Scientist: How does an antibody grip a surface where charged side chains mingle with small hydrophobic ones, and every buried polar group must give up its water? That is the problem on this RRM domain of golden hamster nucleolin.

The target sequence: FNLFIGNLNPNKSVAELKVAISEPFAKNDLAVVDVRTGTNRKFGYVDFESAEDLEKALELTGLKVFGNEIKLEKPKG

The starting antibody Fv: VH: QVQLVQSGAEVKKPGASVKVSCKASGYTPPMYYIHWVRQAPGQGLEWMGRIDLLGGYPKYAPRLQDRVTMTRDTSTSTVYMELSSLRSEDTAVYYCARNSRGYRGMGYWGQGTTVTVSS VL: DVVMTQSPLSLPVTLGQPASISCKSSQSLVNLVGKSNLNWFQQRPGQSPRRLIYEASNRVSGVPDRFSGSGSGTDFTLKISRVEAEDVGVYYCMQDVQSPPTFGQGTRLEIK

Predicted complex (target, then binder):
């Protein structure tokens, strides 16, 4: 169960991004399993434990990570 | 197989603090919540709070938020629950529990840690 | 908070006979993907709780098939088709649709 996450700060390490991305989801009781970044670290994928958590995550708006408002989308298939 | 192993029984006096550990093994994390649930003798189950292992961001039951602190150590896959200003009514078995893969809830439970608060 | 109400609170049963436990929630437990986030736990004397049923009707791997869950929305039932001596204990329902997760009061199952 994953979502695309865009508008990440590419100047942050993968480890820094993983921890910082977990915060807005944890505040909303969403179980983030893992965070995986794309090759340029401007985007990535957030893995959730359940389909319910994924759908709840899509309802969130205005989330910021290191000052950037992040973009959440279902992956295009 | 996921195992949650908790620290051993504690006997404390009123006003003291207790720190209970819960170590996850048998499954390399993905990140997940660890819940803490306690059960006073002869009573039902009371949710105390939970913490995510990835970021370490806790959420506490409002009744306990002034006295409970939850922390984690990602290098050992261990979470901790500390309850301060202990009272006799805090005498209980304290359980950690985590969600199962693929769905919410408390699919795996630790063995429990008995905390006795007595003068 | 979502209030979970179990009945009966005490359930004496004869070995080999069926048992049925009701759980009612103060709000719908249907989540955003159409599943009811209702769990059933068994706590044998002196042991940790063990999950039997998730999403109202799905049996956890390793749980005997004499246990079954049913219901949706606000009304749920746990059934044991033929009670065995090892089934003695307290059974709890729990919702995890909304924070905080909340438990029913428990149903004590005893052999007559």
């Amino acid at each position: 169960f994953n979502l695309f996450i865009g508008n990440l700060n590419p100047n942050k390490s993968v480890a820094e991004l993983k921890v910082a991305i977990s915060e807005p989801f944890a505040k909303n009781d969403l179980a983030v399993v893992d965070v995986r970044t794309g090759t340029n670290r401007k985007f990535g994928y957030v893995d959730f434990e359940s389909a319910e958590d994924l759908e709840k995550a899509l309802e969130l708006t205005g989330l910021k990570v290191f000052g950037n408002e992040i973009k959440l989308e279902k992956p295009k298939g | 197989q996921v195992q949650l192993v908790q620290s051993g029984a504690e006997v404390k006096k009123p006003g003291a603090s207790v720190k209970v550990s819960c170590k996850a093994s048998g499954y390399t994390p993905p990140m997940y919540y660890i819940h803490w649930v306690r059960q006073a003798p002869g009573q039902g189950l009371e949710w105390m709070g939970r913490i995510d292992l990835l970021g370490g961001y806790p959420k506490y039951a409002p009744r306990l938020q002034d006295r409970v602190t939850m922390t984690r150590d990602t290098s050992t896959s261990t979470v901790y629950m500390e309850l301060s200003s202990l009272r006799s009514e805090d005498t209980a078995v304290y359980y950690c529990a985590r969600n199962s893969r693929g769905y919410r809830g408390m699919g795996y439970w630790g063995q429990g840690t008995t905390v006795t608060v007595s003068s | 908070d979502v209030v979970m109400t179990q009945s009966p609170l005490s359930l004496p049963v004869t070995l080999g006979q069926p048992a049925s436990i009701s759980c009612k929630s103060s709000q719908s437990l249907v989540n955003l993907v159409g599943k009811s986030n209702l769990n059933w736990f068994q706590q044998r004397p002196g042991q940790s709780p063990r999950r039997l049923i998730y999403e109202a009707s799905n049996r956890v791997s390793g749980v005997p098939d004499r246990f079954s869950g049913s219901g949706s929305g606000t009304d749920f039932t746990l059934k044991i088709s033929r009670v065995e001596a090892e089934d003695v204990g307290v059974y709890y329902c729990m919702q995890d649709v909304q924070s905080p997760p909340t438990f029913g009061q428990g149903t004590r199952l005893e052999i007559k």

Colleague: All structures and outcomes here are computed predictions, untested by experiment. Numbering is sequential along each chain. H: and L: mark the antibody's heavy and light chains, and unprefixed residues are the target's.

Scientist: H:Gly55, in CDR-H2, grazes Val19 and Ser22. Would H:G55E strengthen the grip?

Colleague: No, the predicted grip weakens, and no reliable pose emerges. The new carboxylate may be repelled by nearby Glu23.

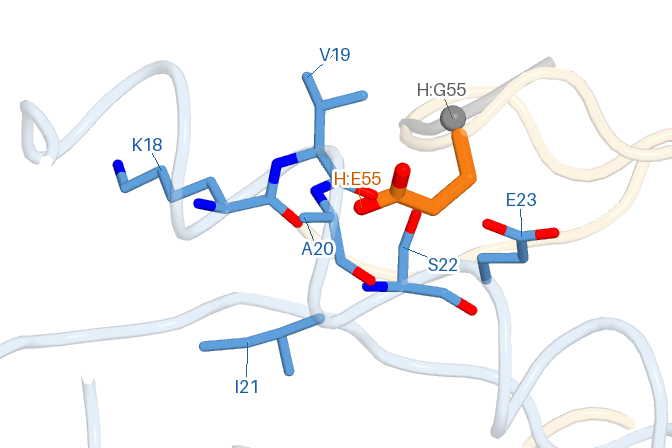
H:G55E overlaid near Val19, Ser22 and Glu23, with the old side chain gray, the new one orange and target residues blue. Here and below, any dashes link polar atoms that lie close in one sampled model; the description keeps to bonds found in a majority of the models.

Scientist: H:Arg104, in CDR-H3, forms a salt bridge with Asp53, hydrogen-bonds to the Asp29 backbone and rests against Glu52, but lies near positive Lys56. Does H:R104I weaken or strengthen binding?

Colleague: It weakens predicted binding and leaves the pose uncertain. Isoleucine offers neither charge nor side-chain hydrogen bonds, which probably matters among these acids.

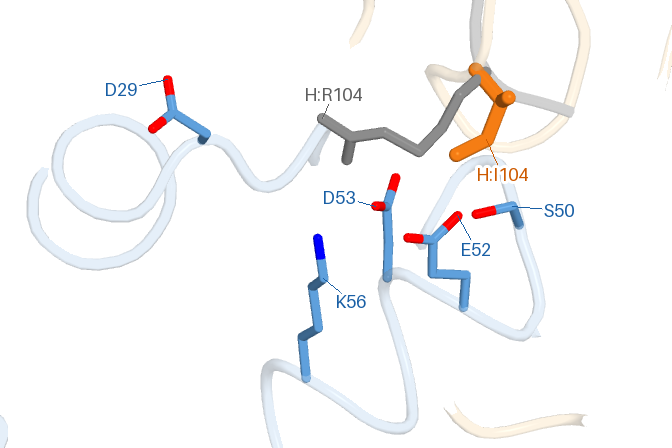
H:R104I overlaid near Asp29, Glu52 and Asp53.

Scientist: H:Arg101, in the same loop, only brushes Glu49. Before I order H:R101Y, does it hurt binding?

Colleague: Yes, modelled binding suffers, with no dependable pose. So faint a contact explains little, though longer-range attraction may be lost.

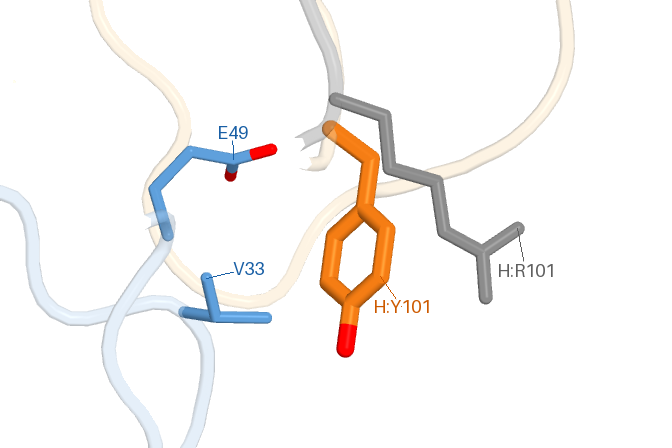
H:R101Y overlaid near Val33 and Glu49.

Scientist: Nearby H:Asn99 also just reaches Glu49. Explain what H:N99D does.

Colleague: It impairs predicted binding, and the contacts are unresolved. The shape hardly changes, so negative charge near Glu49 is the likely problem.

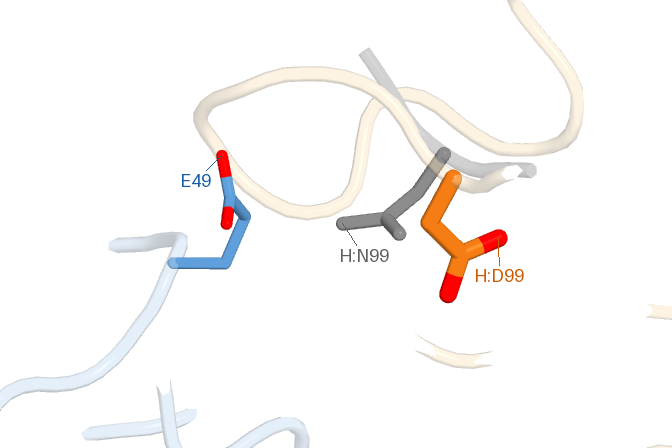
H:N99D overlaid near Glu49.

Scientist: L:Val97, in CDR-L3, hydrogen-bonds through its backbone to Lys56. Would L:V97Y tighten the hold?

Colleague: No, it is expected to loosen it, with no clear placement. Tyrosine could make the same backbone bond, so that contact doesn't explain the loss.

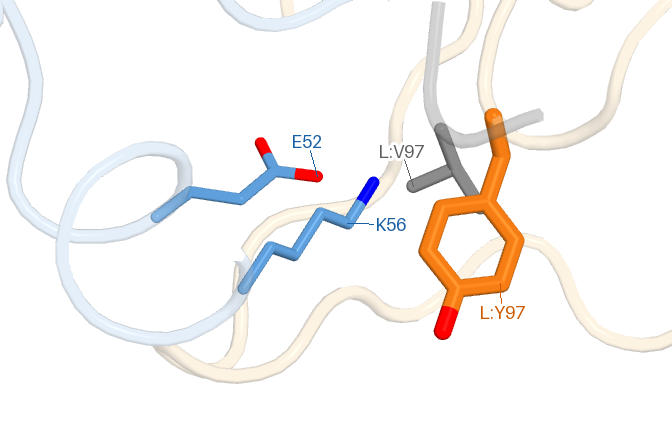
L:V97Y with Glu52 and Lys56.

Scientist: Back to H:Arg104 and its bridge to Asp53. Does H:R104N weaken or strengthen binding?

Colleague: It weakens computed binding, and the pose is unreliable. Asparagine can donate hydrogen bonds, but presumably lacks the necessary reach and charge.

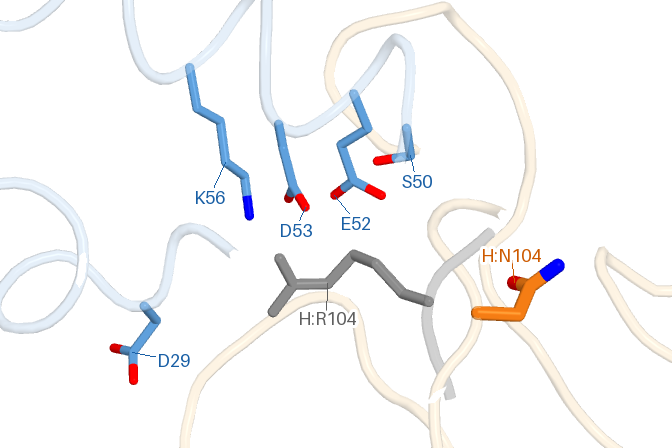
H:R104N overlaid near Asp29, Asp53 and Lys56.

Scientist: Before H:R104Y goes on the order sheet, does trading that same bridge for a ring hurt?

Colleague: Yes, predicted binding suffers, again without a trustworthy pose. Aliphatic, polar and aromatic replacements all fall short, suggesting that the positive charge matters.

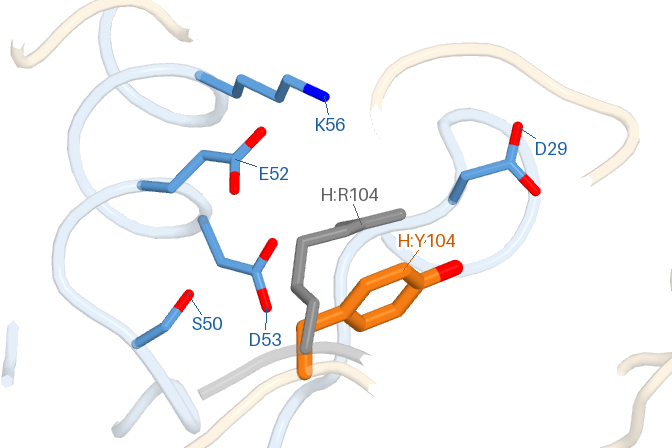
H:R104Y overlaid near Glu52, Asp53 and Lys56.

Scientist: H:Pro30, in CDR-H1, leans on Val33 in a target strand. What does H:P30R do?

Colleague: It impairs modelled binding and gives no convincing pose. A long, charged side chain may suit this valine-rich strand poorly. The starting design remains the current lead.

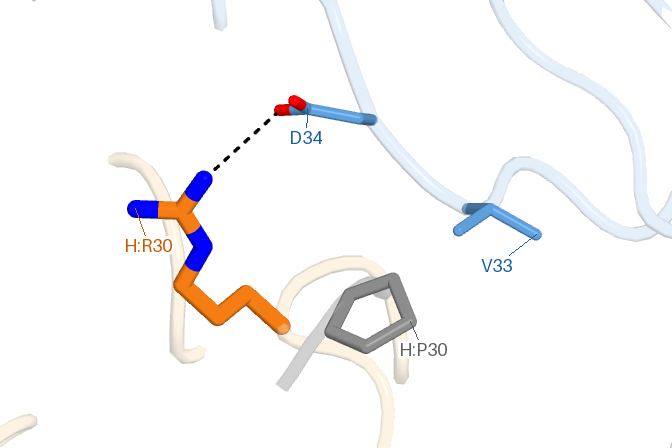
H:P30R with Val33 and Asp34.

Scientist: H:Gly55 still only skims Val19 and Ser22. Would H:G55V strengthen the grip?

Colleague: Yes, predicted binding strengthens greatly, making this variant the current lead. Valine nestles against Ser22, Glu23 and Ala26, probably filling space along the helix without the charge that glutamate brings. Elsewhere, H:Met31 gains contact with Ala26, H:Tyr57 meets Lys27, and H:Lys59 hydrogen-bonds to the Lys27 backbone. In exchange, H:Met31 loses its packing and backbone bond with Val33, and H:Tyr33 leaves Ala31.

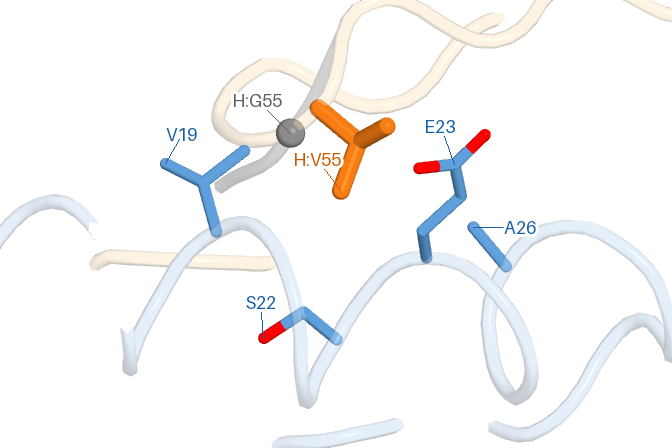
H:G55V with Ser22, Glu23 and Ala26.

Scientist: L:Val33, in CDR-L1, sits against Ala51 and Glu52. Does L:V33Y weaken or strengthen binding?

Colleague: It sharply weakens predicted binding. Tyrosine keeps both contacts, reaches Glu55 and hydrogen-bonds to the Ala51 backbone. However, L:Leu32 loses Glu55 and Glu59, and H:Tyr33 loses Ala26. The ring seems to gain its contacts by displacing its neighbor from the helix.

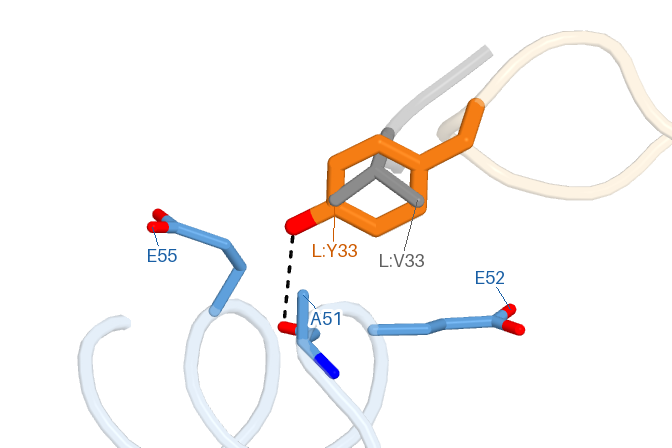
L:V33Y with Ala51, Glu52 and Glu55.

Scientist: H:Arg50, in CDR-H2, forms a salt bridge with Asp29 and hydrogen-bonds to the Ala26 backbone. Before I order H:R50H, does it hurt?

Colleague: Yes, computed binding suffers badly, with no credible pose. Histidine, shorter and mostly neutral, probably cannot sustain those interactions.

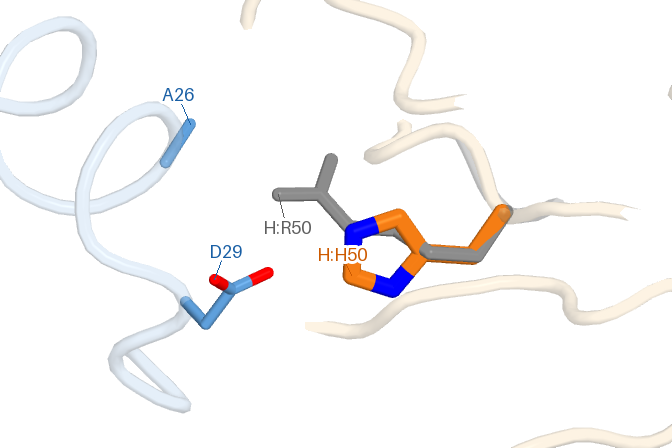
H:R50H overlaid near Ala26 and Asp29.

Scientist: In the current lead, H:Pro30 only brushes Val33 and Asp34. Explain what H:P30I does.

Colleague: It enhances predicted binding and is carried forward. Isoleucine lies against Val32, Asp34 and Val35 and forms a backbone-to-backbone hydrogen bond with Val33. H:Met31 gains a similar bond with Val32 and H:Tyr27 hydrogen-bonds to Glu49, while H:Lys59 loses packing against Asp29. Replacing proline frees a backbone NH, but arginine does that too, so the branched hydrophobic side chain probably matters as well.

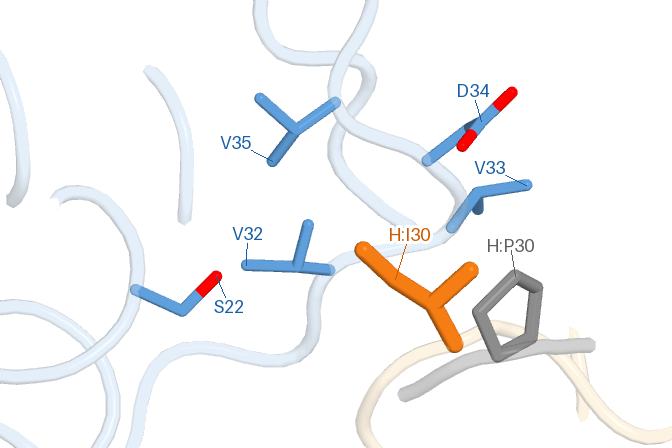
H:P30I with Val32, Val33, Asp34 and Val35.

Scientist: L:Ser99, in CDR-L3, scarcely reaches Asp29. Would L:S99I improve the hold?

Colleague: No, the modelled hold weakens. Isoleucine and H:Lys59 both press against Asp29, but H:Tyr27 loses its Glu49 bond and H:Met31 loses Ser22. Covering a carboxylate with hydrocarbon may cost more than the contact returns.

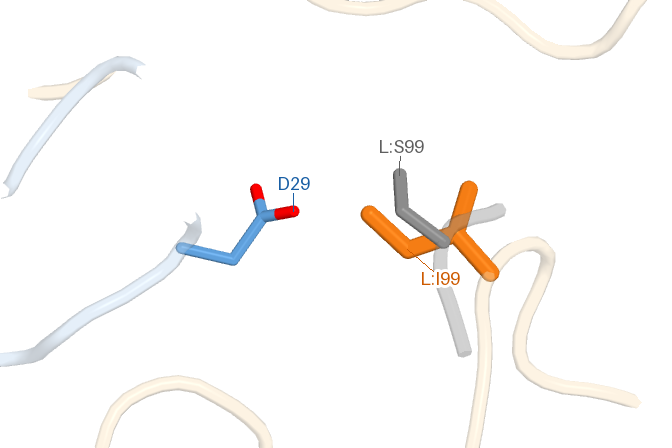
L:S99I with Asp29.

Scientist: H:Tyr27, in CDR-H1, has that hydrogen bond to Glu49. Does H:Y27W weaken or strengthen binding?

Colleague: It weakens predicted binding. Tryptophan finds no lasting contact, although H:Lys59 regains packing against Asp29. The tyrosine hydroxyl is probably what reaches Glu49.

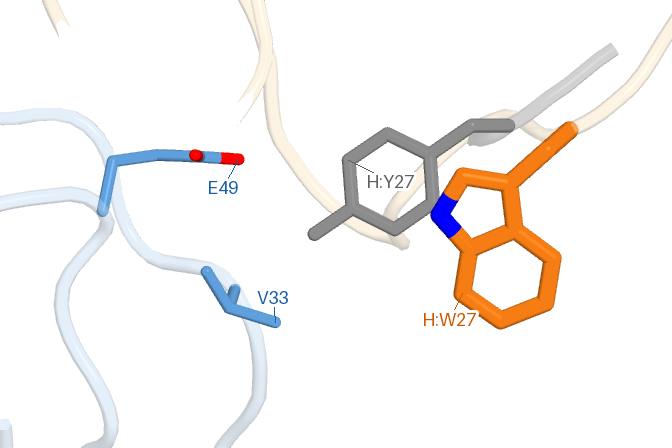
H:Y27W with Val33 and Glu49.

Scientist: H:Tyr33, in the same loop, hydrogen-bonds to the Phe25 and Leu30 backbones and touches Ala26, Asp29 and Leu30. Before I order H:Y33F, does it hurt?

Colleague: No, it is actually predicted to help, and this variant becomes the current lead. Phenylalanine gives up the hydrogen bonds but keeps the packing and adds Ala31, while H:Ile30 gains a backbone bond with Val32. Perhaps the hydroxyl's bonds don't repay the cost of shedding its water, or the ring settles better without it.

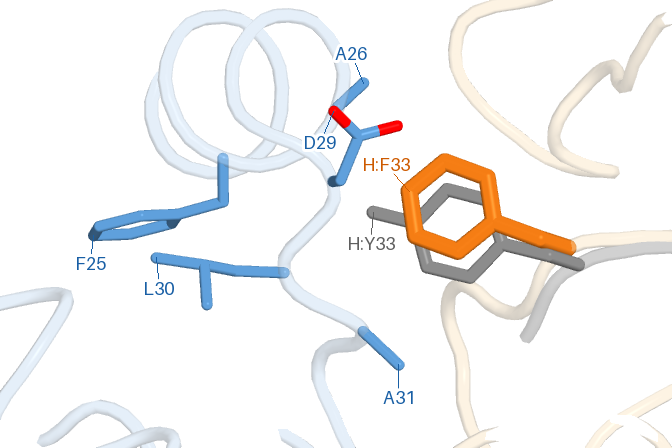
H:Y33F with Phe25, Ala26, Asp29, Leu30 and Ala31.

Scientist: L:Val33 still rests on Ala51 and Glu52. What does L:V33L do?

Colleague: It leaves expected binding about unchanged, so valine stays. Leucine touches the same pair, and H:Ile30 loses its Val32 backbone bond. This spot apparently tolerates a little extra bulk, though not a tyrosine ring.

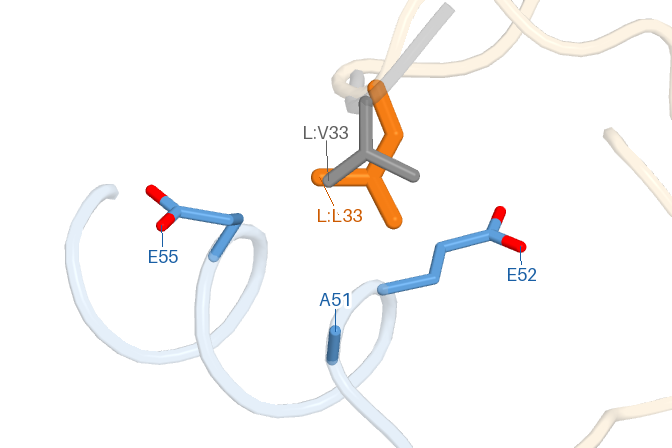
L:V33L with Ala51, Glu52 and Glu55.

Scientist: H:Leu54, in CDR-H2, lies against Val19. Would H:L54D strengthen the grip?

Colleague: No, the predicted grip is far weaker, and the pose is uncertain. Aspartate likely trades a hydrophobic contact for a poorly accommodated charge.

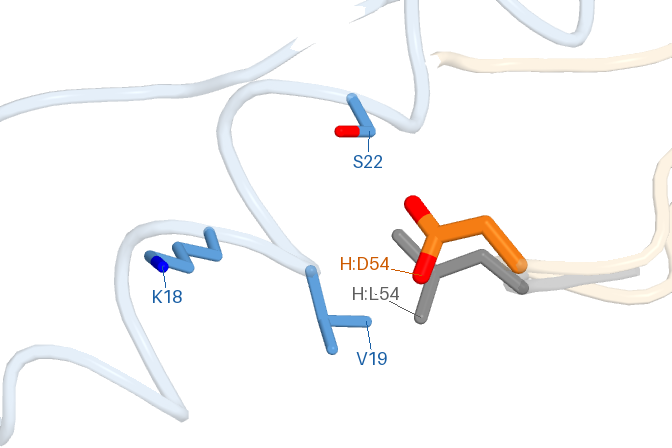
H:L54D overlaid near Lys18, Val19 and Ser22.

Scientist: Which design comes out best overall?

Colleague: The one carrying H:G55V+H:P30I+H:Y33F. It is predicted to bind far better than the start, with a confidently modelled interface.

Its sequence: VH: QVQLVQSGAEVKKPGASVKVSCKASGYTPIMYFIHWVRQAPGQGLEWMGRIDLLVGYPKYAPRLQDRVTMTRDTSTSTVYMELSSLRSEDTAVYYCARNSRGYRGMGYWGQGTTVTVSS VL: DVVMTQSPLSLPVTLGQPASISCKSSQSLVNLVGKSNLNWFQQRPGQSPRRLIYEASNRVSGVPDRFSGSGSGTDFTLKISRVEAEDVGVYYCMQDVQSPPTFGQGTRLEIK

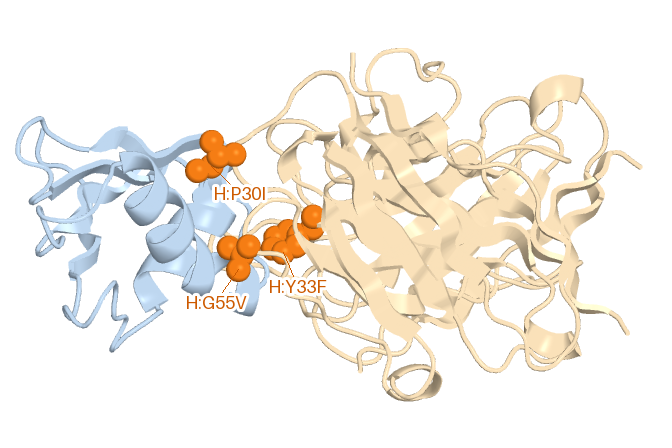
The whole final complex, with the target pale blue, the binder pale orange and side chains that differ from the start as orange spheres.

Scientist: So what does this target want from a binder?

Colleague: The predictions favor well-fitted hydrophobic side chains: H:Leu54 and H:Val55 on the helix bearing Val19 and Ala26, H:Ile30 along the strand with its backbone free to pair, and H:Phe33 over the loop between them. They also favor keeping H:Arg50 for Asp29, H:Arg104 for Glu52 and Asp53, and H:Arg101 and the H:Tyr27 hydroxyl near Glu49. On the light chain, a modest aliphatic residue such as L:Val33 appears to leave L:Leu32 room against the other helix.

They disfavor acids in place of H:Leu54, H:Val55 or H:Asn99, arginine in place of H:Ile30, tyrosine in place of L:Val33 or L:Val97, and isoleucine in place of L:Ser99. An added contact or hydrogen bond has to be weighed against what the rest of the interface loses.